Scientist: The target is a putative thioesterase from Streptomyces: MAAPLGRLICFPHAGGSANFFRAWHQWAPADWEVAAVCYPGREARSAQPCLTTMADLAGQLADALAPGMDTPTVFFGHSMGASVAHEVAARLAGRGAGGPAQLFLSARAAPHRLRRTGTGDLTDDGLVAHVAKLGGPGAELLRDPDIRDLFLPPIRADYRLVDAYAAGPKAPAVEVPVVAYYGEDDPGPSPDDVRAWASLTTASFDARPFSGGHFYLVRHEAAVVQDISGRLAALR
The starting binder is a nanobody, numbered sequentially along its chain: QVQLVESGGGLVQAEGSLRLSCLVSGDTFNSANMGWYRQAPGKQREFVARIEEFLAPIYADSVRGRFTISKDNSKKTLYLQMGSLQPEDTAVYYCRLKGKRTYWGQGTQVTVSS

The two are predicted to dock like this:
């Protein structure tokens, strides 16, 4: 592929890694590049400290992604990653250097529906129990203390960031289409909280449920990526 | 001014390994989008792998799982570790840096014999 027609940039959940999206390229159109964000404090960036505020994280991501916006781009964000994707998109728009043509936002309440939860301040056991309740990949491995010590610090940092963000300033509505995805049995955001993303765009809005909980997209991986791909035809 | 110098190419048997290096002169290394491209005789230049700030490395499907891109900021060097090499990997490999402008190296030949 000499140059892709477009890029899908994926933003992981709290404590998540770029590896979460490793298979998504299999379901995307061949002329679209799938890329995933690696937040500081994990994977190849494990020597860098975790960022603790949305302003720092979204600001640095906007700086890093701006040069690549000359290729048509869409963002997908799951959970915390949905909030990050929105904040980055708004910052890119404010710079006039381009930005994502569409947002795909998963399993996250709209900014004005966010509330502080205190999750980042739980004990280690409490935080492990919370992550297990959400049911993400590898959540049960956090019961092993050696595994826990490696992965709980970035999980805690991300939950503290999200909690502070809930109480802080939010980016304005974007001017591009927004699609919101959610699991019907997600114990986190209600369907109404997810549908409230309709007020964060001046363009079109759509919402699509899937069976399952907070990590519905693991079982429905192909269907999610294929739904995104079907909506990309308007960009061609 | 930015200059890119590739090295590490050569002749290797199928299933073998090579490590390519790209030394970068100039001040833009740490924040730049950098990658490897290749061109086989009679074919167009094609993408192999790319590193961008804050993104996981990106690979062409044909090399995914066999090649690893990395960089060393202290040495201002981009690497491509190539494993499980096959005759179809035979090409001139080019280092690319994208900042305000796009810069290319002169290339290094990789030849994989059966």
């Amino acid at each position: 592929m000499a140059a892709p027609l477009g890029r899908l940039i994926c933003f992981p959940h709290a404590g998540g890694s770029a590896n979460f999206f490793r298979a998504w390229h299999q379901w995307a159109p061949a002329d679209w590049e799938v890329a995933a964000v690696c937040y500081p404090g994990r994977e190849a960036r494990s020597a860098q400290p975790c960022l603790t505020t949305m302003a720092d994280l979204a600001g640095q991501l906007a700086d890093a992604l701006a040069p690549g916006m000359d290729t048509p781009t869409v963002f997908f964000g799951h959970s915390m990653g949905a909030s990050v994707a929105h904040e980055v998109a708004a910052r890119l728009a404010g710079r006039g250097a381009g930005g994502p043509a569409q947002l795909f936002l998963s399993a996250r309440a709209a900014p004005h529906r966010l509330r502080r939860t205190g999750t980042g301040d739980l004990t280690d056991d409490g935080l492990v129990a919370h992550v297990a309740k959400l049911g993400g990949p590898g959540a049960e491995l956090l019961r092993d203390p050696d595994i826990r010590d490696l992965f709980l610090p970035p999980i805690r940092a991300d939950y503290r960031l999200v909690d502070a963000y809930a109480a802080g300033p939010k980016a304005p509505a974007v001017e591009v289409p927004v699609v919101a995805y959610y699991g019907e049995d997600d114990p986190g955001p209600s369907p109404d909280d997810v549908r409230a993303w309709a007020s964060l765009t001046t363009a079109s809005f759509d919402a699509r449920p899937f069976s399952g909980g907070h990590f519905y997209l693991v079982r429905h991986e192909a269907a999610v990526v294929q739904d995104i791909s079907g909506r990309l035809a308007a960009l061609r | 001014q930015v200059q890119l110098v590739e090295s590490g190419g050569g002749l290797v048997q199928a299933e073998g390994s090579l490590r390519l290096s790209c030394l970068v002169s100039g001040d833009t290394f740490n924040s730049a989008n950098m990658g490897w491209y290749r061109q086989a005789p009679g074919k167009q230049r094609e993408f192999v792998a790319r590193i961008e700030e804050f993104l996981a490395p990106i690979y062409a499907d044909s090399v995914r799982g066999r090649f690893t891109i990395s960089k060393d900021n202290s040495k201002k060097t981009l690497y491509l570790q190539m494993g499980s090499l096959q005759p179809e990997d035979t090409a001139v490999y080019y280092c690319r840096l994208k900042g305000k402008r796009t810069y290319w190296g002169q290339g290094t030949q990789v030849t994989v014999s059966s």
How does it sit?

Colleague: Structures and binding effects here are all predictions, and may be mistaken. Binder CDR2 lies along a target strand, with F54 and A56 making backbone hydrogen bonds to target C38 and A36. Binder F54, L55 and I58 pack against the surface, while binder R50, E52, E53 and K98 form salt bridges with target E33, R7, R45 and D70, respectively. Each variant is compared with the parent, the best design so far.

Scientist: Give a verdict on S to K at position 31, E to Q at 52 and F to L at 54: tighter, looser or the same?

Colleague: Predicted looser. Binder L54 keeps the phenylalanine's partners, and K31 in CDR1 only grazes the target. Q52 hydrogen-bonds to target R7 and the A64 backbone, but losing the salt bridge to R7 may cost more.

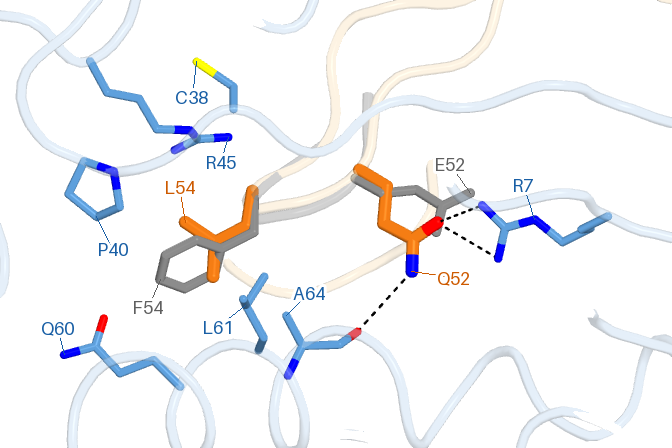
F to L at 54 and E to Q at 52 near target R7, C38 and L61, with old side chains gray, new ones orange and target residues blue. Each close-up shows one of several predicted models, with close polar atoms joined by dashes; the description keeps to bonds found in a majority of the models.

Scientist: Say we engineer in R to Q at position 50, F to M at 54 and L to F at 55. Gain or loss?

Colleague: A large predicted loss. Binder Q50 reduces the salt bridge with target E33 to a hydrogen bond, and M54 misses target P40. F55 reaches further, to target I9 and A35, but its bulk may shift the loop, since binder E53 loses target R45 and A64.

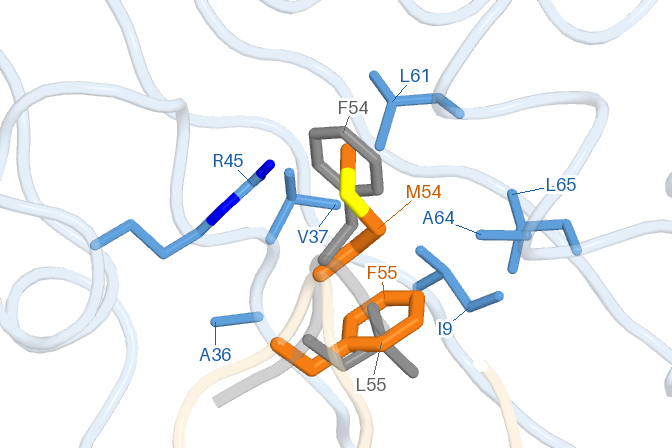
F to M at 54 and L to F at 55 near target I9, V37 and L65.

Scientist: Do E to I at position 52, E to R at 53 and L to G at 55 favour binding?

Colleague: They strongly disfavour it in the prediction, and no reliable pose emerges. They remove the acids paired with target R7 and R45, and the leucine covering target V37 and L65, any of which could matter.

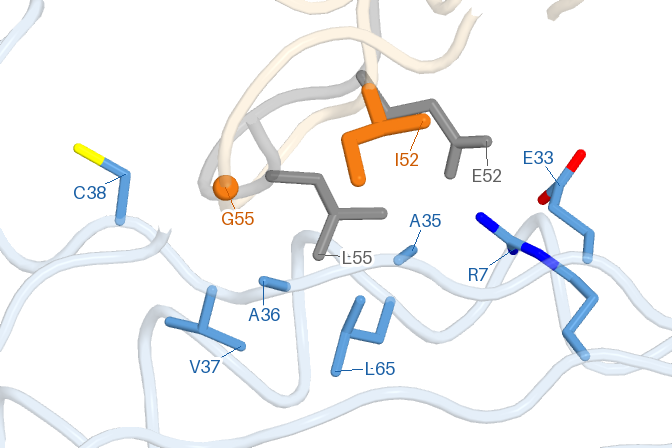
L to G at 55 and E to I at 52, overlaid on the parent's pose near target R7, V37 and L65.

Scientist: Your verdict on F to M at position 54 with I to T at 58?

Colleague: Predicted tighter, so this becomes the parent. Flexible M54 keeps the phenylalanine's contacts, including target P40 and L61. Binder T58 still packs against target E33 and A35, and adds a hydrogen bond to E33, which isoleucine cannot offer. Binder K98 trades its salt bridge for a hydrogen bond to the target P67 backbone. Neither substitution can take the credit alone.

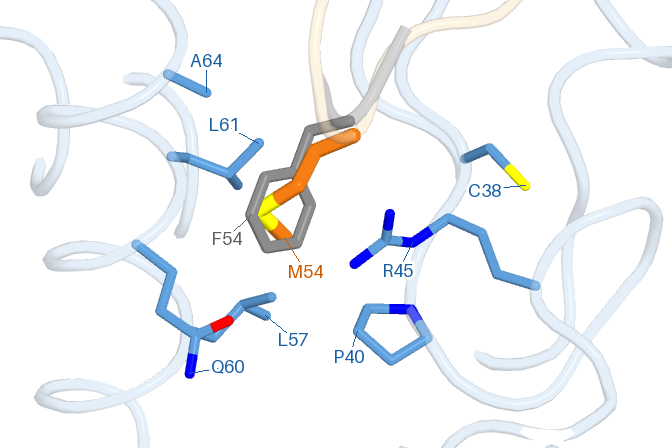
F to M at 54 among target P40, R45, L61 and A64.

Scientist: Suppose we put in S to G at position 31, T to E at 58 and G to R at 99. Gain or loss?

Colleague: A large computed loss. Binder positions 31 and 99 only brush target P67, before and after. E58 gives up threonine's hydrogen bond and packing, plausibly because target E33 repels another acid.

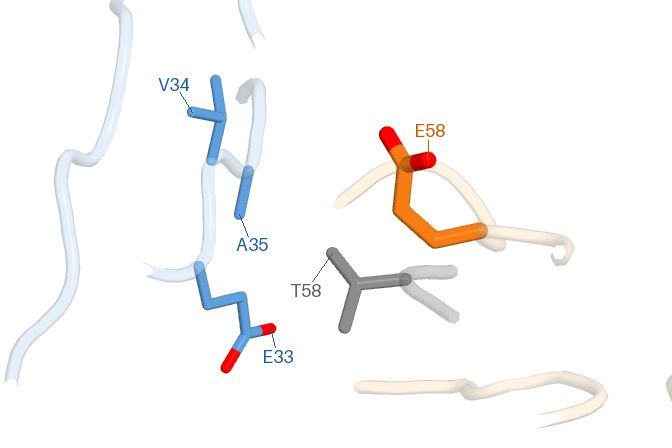
T to E at 58 beside target E33, V34 and A35.

Scientist: Does E to Y at position 52 with T to W at 58 help or hurt?

Colleague: It is predicted to hurt badly. Binder Y52 hardly reaches target R7, so that salt bridge goes. W58 rests on target E33 and V34 without threonine's hydrogen bond. Aromatic bulk seems a poor exchange for those polar pairings.

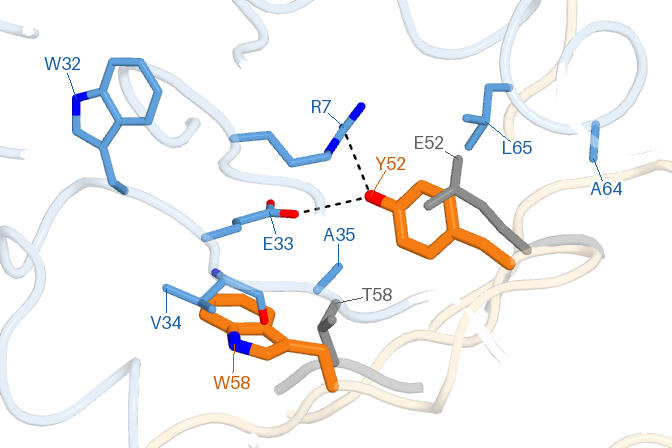
T to W at 58 and E to Y at 52 near target R7, E33 and V34.

Scientist: Tighter or looser with N to A at position 33, E to V at 53 and A to T at 56?

Colleague: Tighter in the model, and all three carry forward into a new parent. Binder T56 keeps the backbone pairing with target A36, packs against it and adds a hydrogen bond to its backbone. V53 trades the salt bridge with target R45 for nonpolar contact with A64, and binder A33 remains peripheral. Binder R50 also gains a hydrogen bond to target T71. The gain belongs to the group.

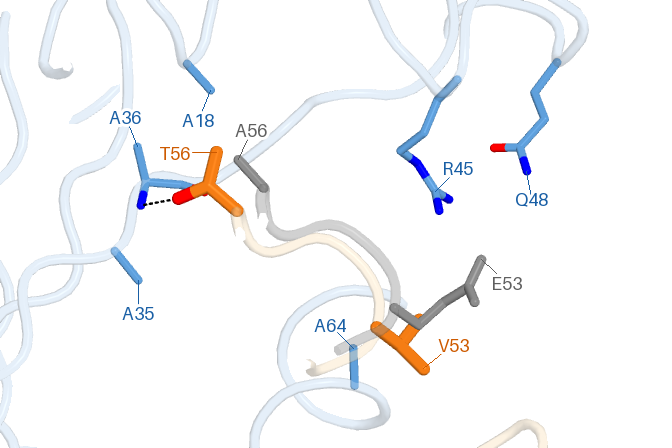
A to T at 56 and E to V at 53 near target A36, R45 and A64.

Scientist: Say we make E to L at position 52, V to F at 53 and R to S at 96. Gain or loss?

Colleague: A large predicted loss. Binder L52 touches target A64, and F53 extends to target R45. But the salt bridges from binder 52 to target R7 and from 96, in CDR3, to target D70 vanish, and the added packing apparently cannot compensate.

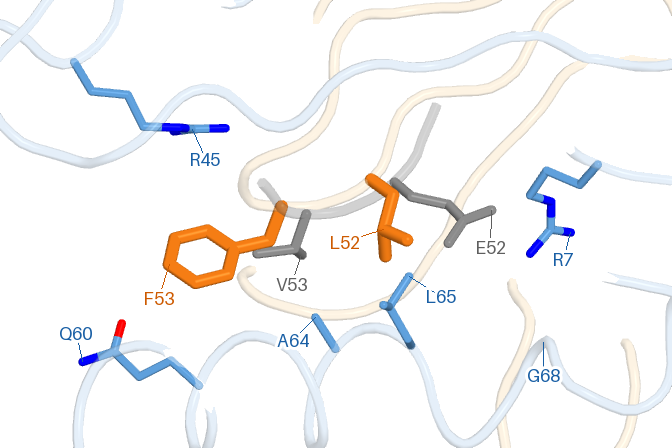
E to L at 52 and V to F at 53 near target R7, R45 and A64.

Scientist: Is binding favoured by T to V at position 56, R to H at 96 and K to L at 98?

Colleague: It is strongly disfavoured, as computed. Binder V56 has threonine's shape and keeps the backbone pairing, but lacks the hydroxyl and the extra hydrogen bond. H96 loses target D70, and L98 cannot hydrogen-bond to target P67, so the polar losses may add up.

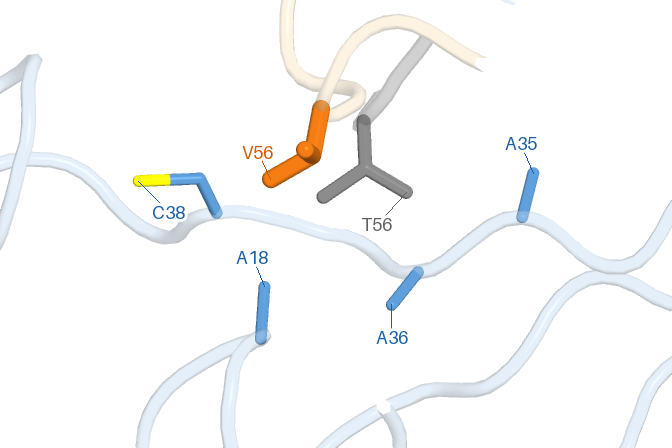
T to V at 56 near target A18 and A36.

Scientist: What is the verdict on R to K at position 50, L to F at 55 and K to E at 98?

Colleague: Predicted far looser, with no trustworthy pose to read contacts from. Binder E98 would put an acid near target D70, F55 might crowd the leucine's site, and K50 might not span target E33 and T71 as arginine does.

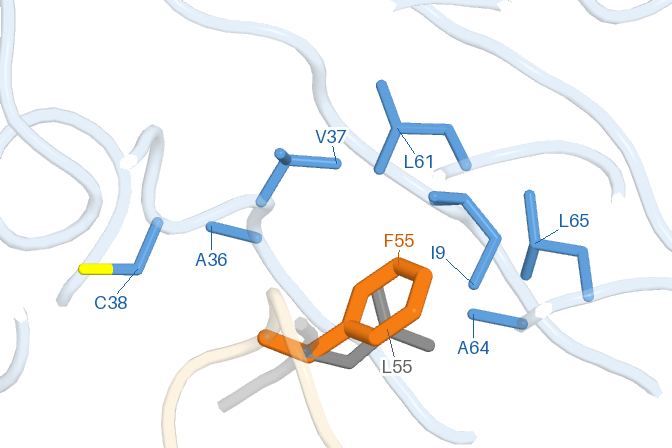
L to F at 55 near target I9, V37 and L65.

Scientist: Suppose we introduce R to A at position 50, L to I at 55 and R to G at 96. Gain or loss?

Colleague: A large modelled loss. Binder I55 keeps the leucine's hydrophobic partners, so suspicion falls on the arginines: A50 lets go of target E33 and T71, and G96 of target D70. Binder K98 picks up D70 and T71, seemingly without making up the difference.

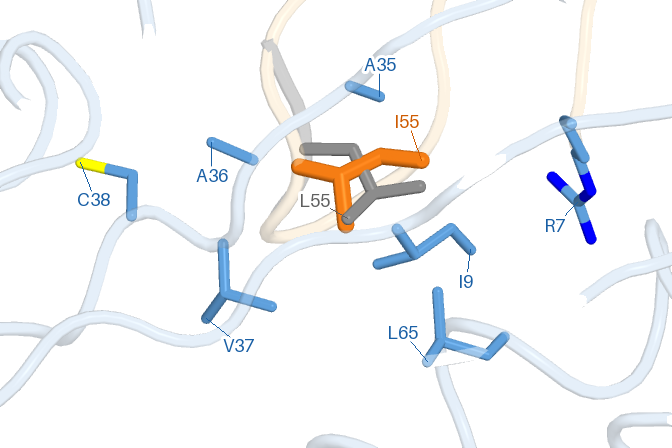
L to I at 55 near target I9, A35, V37 and L65.

Scientist: Do R to W at position 50, T to L at 56 and G to T at 99 help or hurt?

Colleague: They are expected to hurt badly. Binder W50 only skims target E33, with no charge to pair with it. L56 reaches target A18 but loses threonine's extra hydrogen bond to A36. Binder 99 stays marginal.

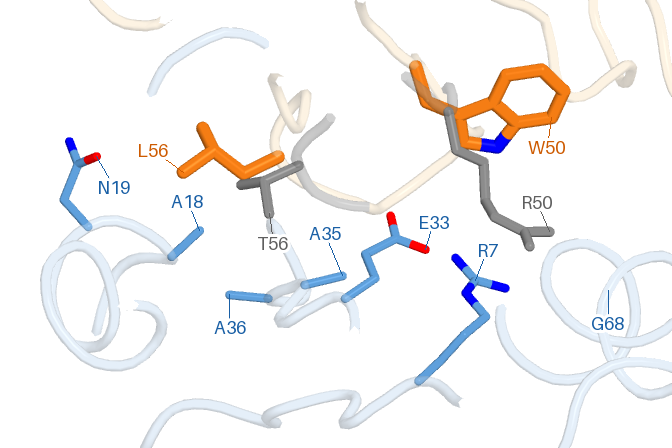
T to L at 56 and R to W at 50 near target A18, E33 and A36.

Scientist: Tighter or looser with L to N at position 55, K to L at 98 and T to N at 102?

Colleague: Predicted far looser, and the pose is uncertain. Binder N55 would put a polar amide against target I9, V37 and L65, probably a poor match, and L98 gives up lysine's hydrogen bond. The parent's T102 scarcely meets the target.

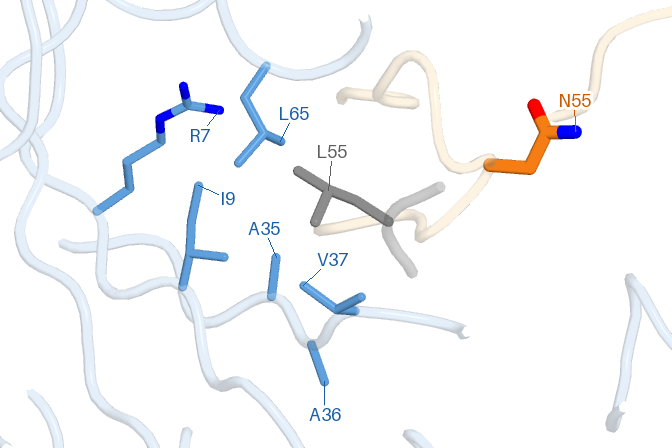
L to N at 55, overlaid on the parent's pose near target I9, V37 and L65.

Scientist: Say we use A to G at position 33, R to K at 50 and T to R at 56. Gain or loss?

Colleague: A large predicted loss. Binder K50 keeps the salt bridge to target E33 but misses T71, and G33 loses its slight contact. R56 hydrogen-bonds to target N19 at the expense of threonine's close fit to A36. Keeping the charge at 50 is not enough in this combination.

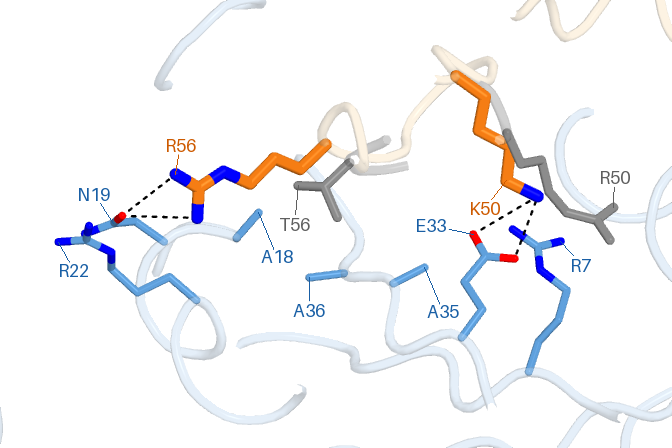
T to R at 56 and R to K at 50 near target N19, E33 and A36.

Scientist: Does V to F at position 53 with K to R at 98 favour binding?

Colleague: It disfavours it in the prediction. Binder F53 adds contact with target R45, and R98 swaps the hydrogen bond to the target P67 backbone for a salt bridge with D70. These contacts don't clearly explain the drop.

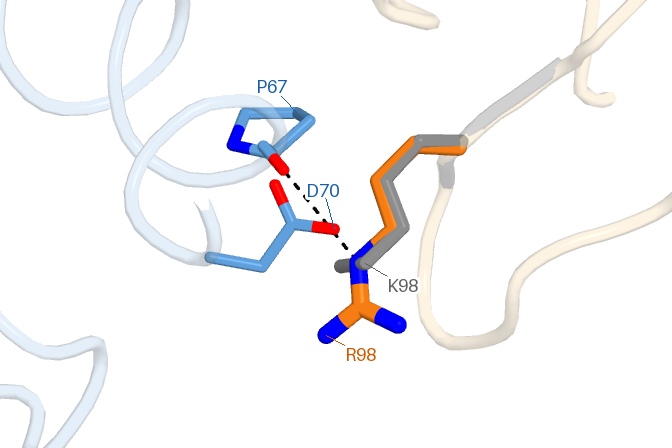
K to R at 98 beside target P67 and D70.

Scientist: Which design comes out best?

Colleague: The parent carrying A33, V53, M54, T56 and T58, which has a confidently modelled interface and is predicted to bind far better than the start: QVQLVESGGGLVQAEGSLRLSCLVSGDTFNSAAMGWYRQAPGKQREFVARIEVMLTPTYADSVRGRFTISKDNSKKTLYLQMGSLQPEDTAVYYCRLKGKRTYWGQGTQVTVSS

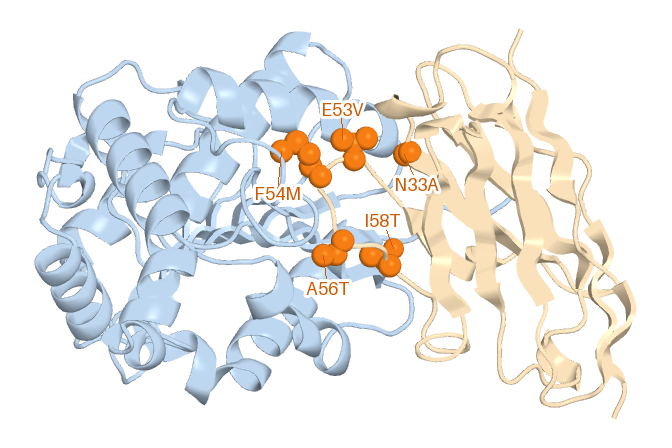
The whole final complex, with the target pale blue, the binder pale orange and side chains that differ from the start as orange spheres.

Scientist: So what does this target want from a binder?

Colleague: The predictions favour a CDR2 whose backbone pairs with target A36 and C38, with nonpolar side chains alongside: valine at 53 against target A64, methionine at 54 against P40 and L61, and leucine at 55 over I9, V37 and L65. Threonines at 56 and 58 supply compact hydrogen bonding to target A36 and E33. Around these, the favoured pairs are binder R50 with target E33, E52 with R7, R96 with D70, and K98 with the P67 backbone.

Substitutions came in groups, so individual roles are inferred. Still, the predictions argue against removing those charges, placing acids at 58 or 98, enlarging the threonines, or putting glycine, a polar group or a ring at 55.